# A minibinder against a universal stress protein from Edaphobacter

The target was a universal stress protein from the bacterium Edaphobacter, possibly a single domain of it. Its binding site centred on a β-strand, flanked by helices and loops that offered nonpolar side chains and backbone hydrogen-bonding groups.

Target sequence: TVVACSRTIELIEKIASEQKVNLVVAGSNGASGLKRLLLGSVAETILRKAACPVLIAGPHCHSEKHPLRSILFATDLETTGLRAAQYATALAERGRGHLTLLHVMDKNQKIRDIQSEIIEKNRQQQLGSLLPADVDLFCTPKLRLEYGPPAEVISAVAESESASLVVVGLRHRSALADHAPWSTLSHIIREVKCGVLGVRSHLP

Starting binder, 74 residues: GPRVARARGRLPDGRIVDPTAIRDDDDEVVLLPLGDDDLADYLLAVSNDPPPEPDPDYETPRFLRFRFRFRRRR

Predicted starting complex, target first:
């Protein structure tokens, strides 16, 4: 599907290759009326295709004096998120900021599972295991399990934690047929008041 | 069509980086040739820098978190 201005994407890919680009920063600037409700097609394509980290400033992103002050890492606990966890942890360490690790659980699982406490404990342990043993963090990281639709929950937690940066993992490019991660990510970018850093997995 | 511009930024250790900016309608994209360890330093540097003084040879990026000046095309 031709979703974006193909000339712009071709220029980005060419320059990225020629200049050994290791970070792409994108923002949506003309947020008037209907355009404020839509993520730009260039930003969407970059998120789907770029190999390097992508930092997106959505329509509600505000200036931040300390962009590493409060970092929210949201993960589905798949191994494809490990690289993003390393970025979030390193950023929190270097910036001496607070780090929150968030996993969003299926609300129906909580209601129907008599052993939900065991599952929650296991997921809490999985979250904690994402932290490198020797990292020197300013504060003990906060580990949160929340229930509900992922995009809405992540956005709400970002607000409640006054997040200055949201970090998420992006799946390997070979998984381009999956549509759910994009709709969730697009929602988050539109709603949060800070930048969103996507880190692509090197693992299929 | 898309407009391409060179930008100029400075890392905390004094290194000058010349990122490329691409503007297409409402979208602005900045491509940065940073090392793997430079992301945190970049983010901290742009948050601490004052807004750049106007310069007729350069444009300031439209979103304030990423304060680069783009060389104007003539």

In the starting design, binder residues 28 to 32 paired, backbone to backbone, with the target strand running from N22 to G27. A binder helix lay against target Y87, L91 and R94 and the loop from K65 to L68, while a loop near the binder's C-terminus covered target V25 to G27. Every structure here, and every gain, loss or lack of change, was estimated by computation rather than measured. Each mutant was made from the best design so far and compared with it.

## The centre of the paired strand

The binder mutation L31E was predicted to diminish binding greatly. L31 had pointed from the paired strand into a hydrophobic pocket formed by target I12, I15, V21 and V24, and with glutamate there the binder could not be placed reliably. The likely cause was the cost of burying a charge among aliphatic side chains.

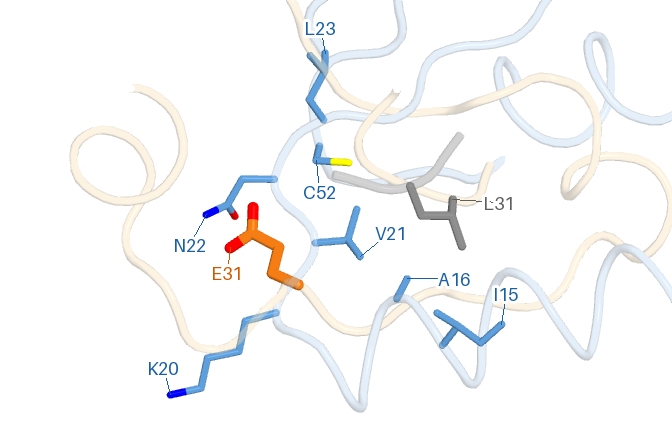
L31E laid onto the earlier design's pose, with the old side chain in gray, the new one in orange, and target residues including I15, A16 and V21 in blue. The close-ups each come from a single predicted structure, whose polar contacts are dashed; the discussion ignores those that don't recur across predictions.

With L31V, the modelled interaction got weaker, though less severely. Again no dependable binding arrangement emerged. Valine kept the nonpolar character but was shorter than leucine, which suggested that the pocket called for reach as well as hydrophobicity. L31 stayed.

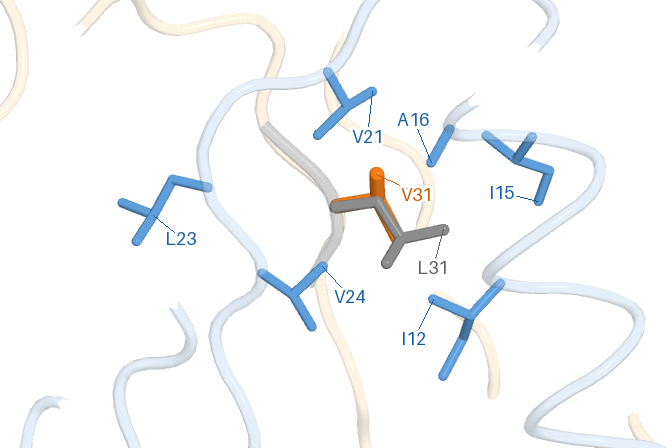
L31V among target I12, I15, V21 and V24.

## The flanking loops and the helix

A mutant combining D26S and L64W was inferior by the score. Binder D26, in the loop before the paired strand, had only grazed target G27, S28 and N29, and binder L64 had had no consistent partner. Such sparse contacts did not explain why the mutant's position became uncertain, and neither mutation could be blamed alone.

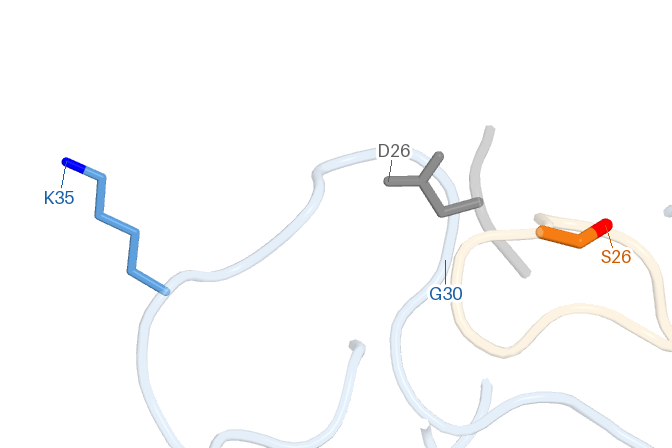
D26S near target G30 and K35.

D26E with F66Y left the score essentially unchanged. Binder E26 formed a hydrogen bond between its backbone and that of target N29, and binder D24 also gained a backbone hydrogen bond to N29. Meanwhile the ring at binder position 66 traded target V25 for S63. The polar gains may have offset a lost hydrophobic contact. The starting design remained the best design so far.

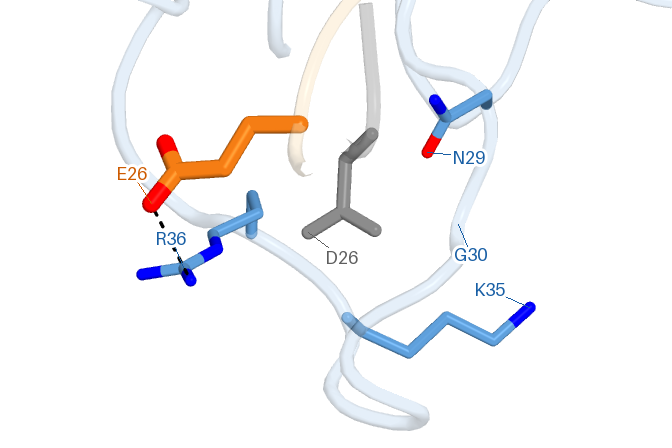
D26E with target N29, G30, K35 and R36.

D24L and L39E together made the modelled interaction much weaker. Binder D24 had hydrogen-bonded to target T8, and L39, on the binder helix, had nestled among target L23, Y87, L91 and L197. The mutant had no well-defined placement. Either mismatch could have been responsible, since one mutation removed a hydrogen-bonding side chain and the other put a charge in a nonpolar patch.

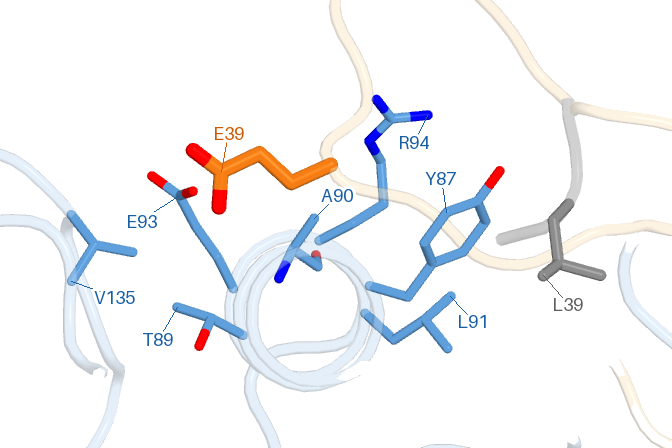
L39E superimposed on the earlier design's pose, near target Y87, L91 and R94.

The combination of D27E, S47A and R65G was predicted to boost binding. At the start of the paired strand, binder D27 had rested against target V42. The longer E27 also touched G40 and hydrogen-bonded to the backbone of V42 and A43. These lay at the start of a target helix, where free amide groups typically suit a carboxylate. Binder A47 gave up serine's contacts with target K65 and P67, and G65 lost a faint contact with target S63. E27 was the most plausible source of the gain, although it was not tested alone. All three mutations were carried forward.

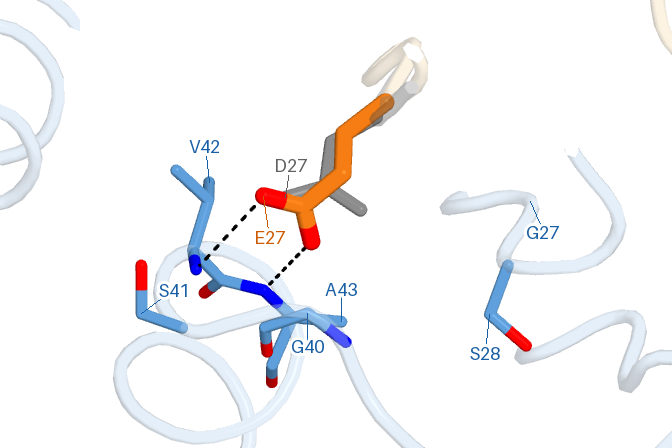
D27E beside target G40, S41, V42 and A43.

On this background, D26S with V46H was far inferior by the score. Binder D26 had merely brushed target G30 and S32, and V46, in the helix, had made no lasting contact, so the contacts did not explain the loss of a reliable placement. Both mutants containing D26S had fared badly while the one with D26E was tolerated. That hinted at a preference for an acid here, but each had carried a second mutation.

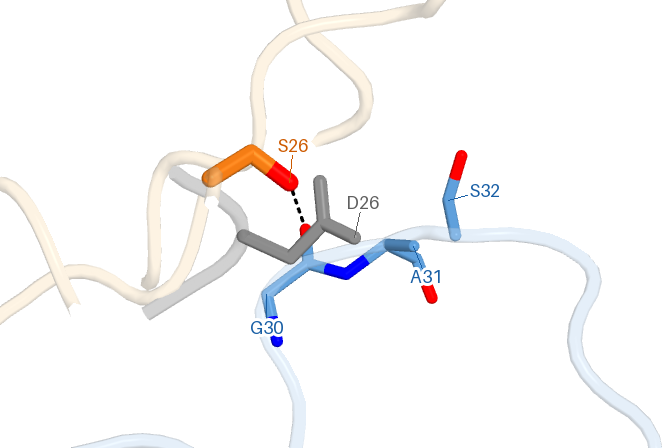
D26S alongside target G30, A31 and S32.

The single loop mutation D18E made the modelled interaction stronger and was kept. Aspartate and glutamate alike made only marginal contact with target Q19. Elsewhere, binder F63 gained a contact with target A57, so a small shift in fit was possible, but nothing at position 18 accounted for the result.

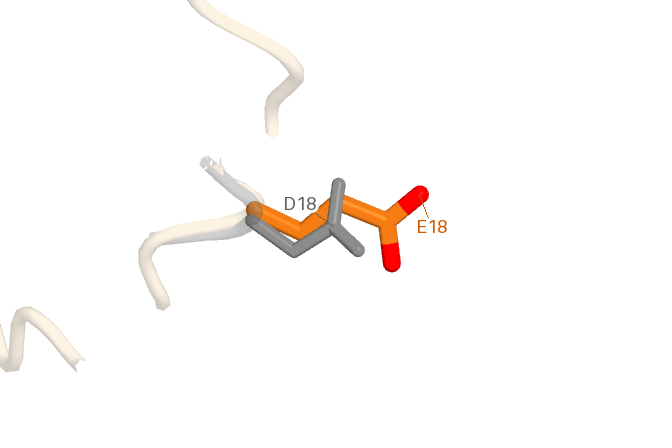
D18E, with no target residue near enough to be drawn.

## The ends of the paired strand and the helix tip

The mutant carrying L32I and R62E was superior by the score. Binder I32 retained leucine's backbone hydrogen bonds with target N22 and L23 and its packing against L23, while position 62 exchanged a glancing contact with target N29 for one with S63. The larger changes lay elsewhere. Binder L64 now met target A57 and C61, and binder F66 met V25, whereas binder L39, Y42 and L43 lost contact with target L197, L23 and P67, respectively. Both mutations entered the best design so far.

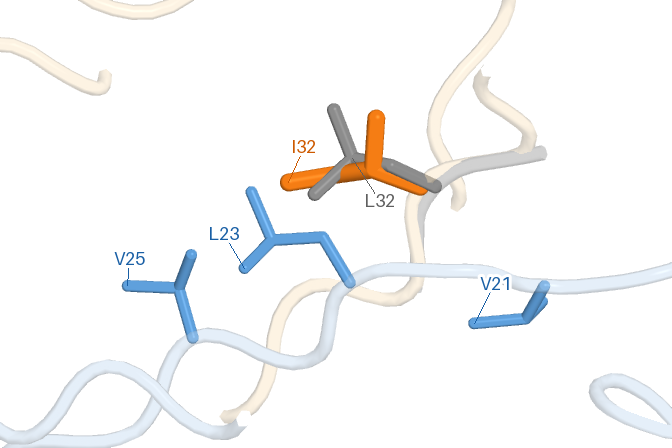
L32I next to target V21, L23 and V25.

The reversal I32L, made alone, was predicted to diminish binding. Position 32 kept the same partners, but binder L44 lost contact with target P67. This mutant isolated a contribution from isoleucine, which was retained. Its β-branched side chain generally favors strand geometry and may have steadied the pairing.

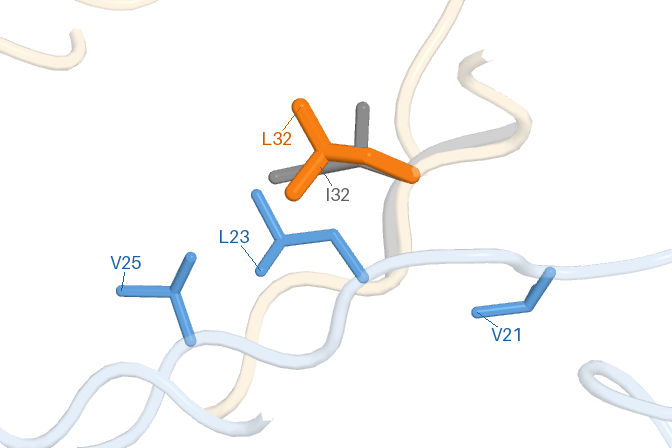
I32L next to target V21, L23 and V25.

With N48H, at the tip of the binder helix, the modelled interaction got weaker. N48 had hydrogen-bonded to the backbone of target K65, whereas histidine found no stable partner. Binder L44 again lost target P67, and new contacts from binder E27 to target G40 and from binder Y42 to target L23 did not compensate. The bulkier ring probably could not reproduce the amide's geometry, and N48 stayed.

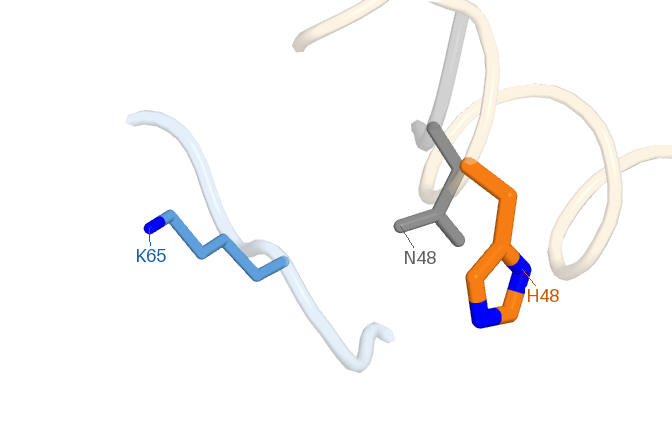
N48H with target K65.

E28T, in the paired strand, was predicted to boost binding and was carried forward. Threonine preserved the backbone pairing with target G27 but dropped glutamate's hydrogen bond to target N29. Binder E62 gained a backbone hydrogen bond to N29, and binder A47 lost contact with target K65. As at position 32, a β-branched residue may have helped by favoring the strand conformation.

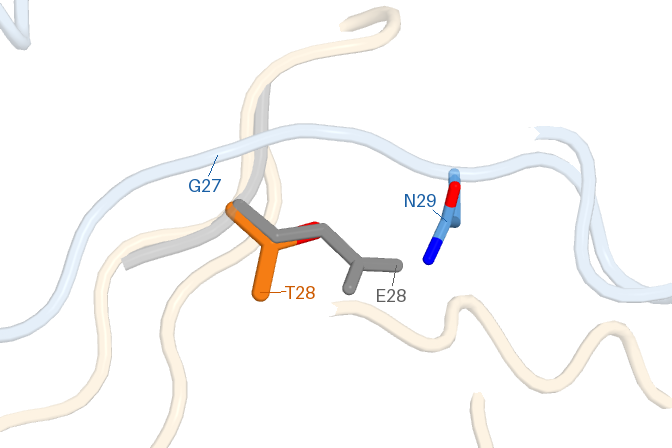
E28T beside target G27 and N29.

## The strand and its neighboring loops

A mutant with T28E, I32L and L34F was far inferior by the score. All three binder positions kept their backbone hydrogen bonds, but F34, just past the strand, lost leucine's packing against target L23. The helix contacts from binder L44 to target P67 and from binder N48 to target K65 also disappeared. Two of the mutations undid earlier gains, so the share due to L34F was unclear.

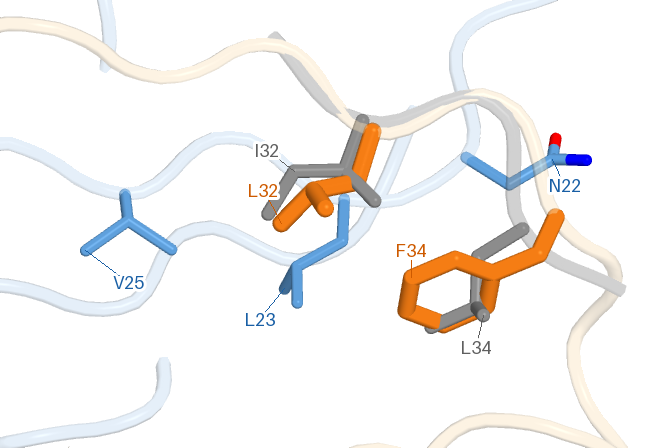
I32L and L34F with target N22, L23 and V25.

Combining I32L, L34F and L64A made the modelled interaction much weaker. Binder L64 had by now settled among target L55, A57, C61 and G195, and the small alanine touched only V25. The same two helix contacts were lost, as was the bond from binder E62 to target N29, although binder V4 gained target L11. Here F34 did touch target L23, so loss of that packing could not explain both L34F outcomes.

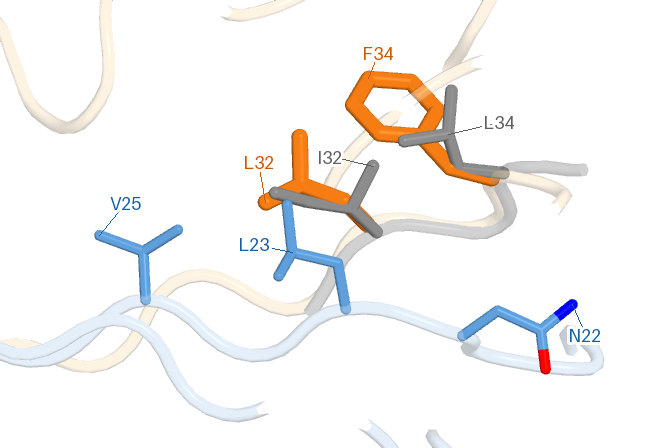
I32L and L34F near target N22, L23 and V25.

T28E paired with L64A was predicted to diminish binding. Binder E28 still paired with target G27, but A64 again exchanged leucine's pocket for target V25. Binder L44 and A47 lost target P67, and N48 lost its bond to K65, while binder Y42 and L43 gained target L23 and L68, respectively. Emptying the pocket was plausibly costly, but T28E alone might have explained the decline.

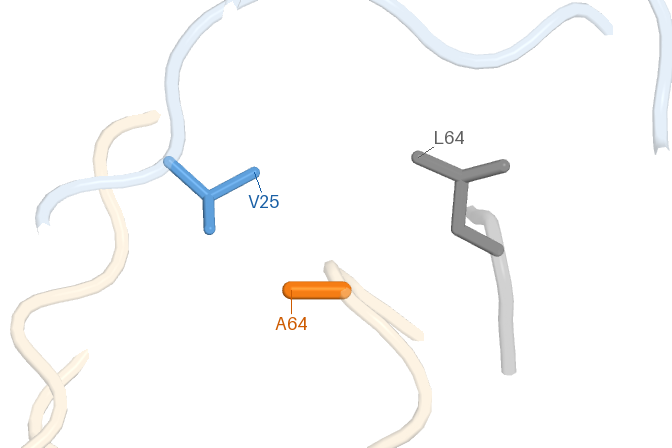
L64A near target V25, with the old binder laid onto the new pose.

## The interface as a whole

The best design overall was the one produced by E28T. It carried D18E, D27E, E28T, L32I, S47A, R62E and R65G, was far superior to the starting design by the score, and had a confidently predicted interface.

Final binder sequence: GPRVARARGRLPDGRIVEPTAIRDDDETVVLIPLGDDDLADYLLAVANDPPPEPDPDYETPEFLGFRFRFRRRR

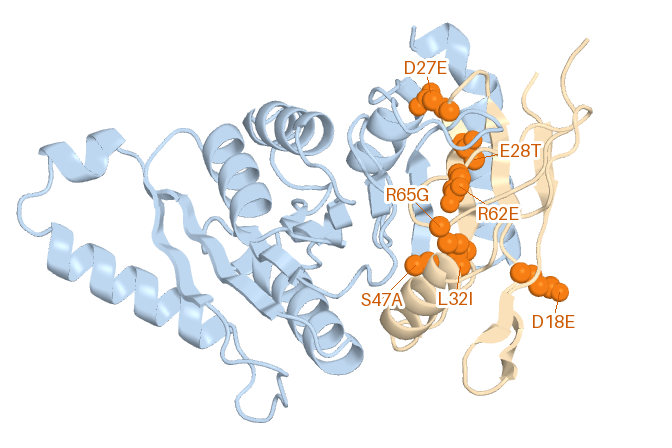
The whole final complex, with the target in pale blue, the binder in pale orange and the side chains that differ from the start as orange spheres.

The predictions favored a binder strand paired with target N22 to G27, with leucine at binder position 31 filling the hydrophobic pocket and β-branched residues at 28 and 32. Around this core, the favored design placed binder E27 at the start of the target helix bearing V42 and A43, and set binder L34, L39, F63, L64 and F66 against largely nonpolar surfaces. Its helix also held on through a salt bridge from D41 to target R94, packing of L44 against target P67, and a hydrogen bond from N48 to target K65. Glutamate was preferred at binder position 18, for no evident reason.

The predictions argued most directly against a charged or shorter side chain at binder position 31 and against histidine at 48. D24L, D26S, L34F, L39E, V46H and replacements of L64 also warranted caution, though they were only seen in combinations. Backbone pairing survived in several inferior mutants, so the favored binder needed side chains that suited both the strand and the surfaces around it.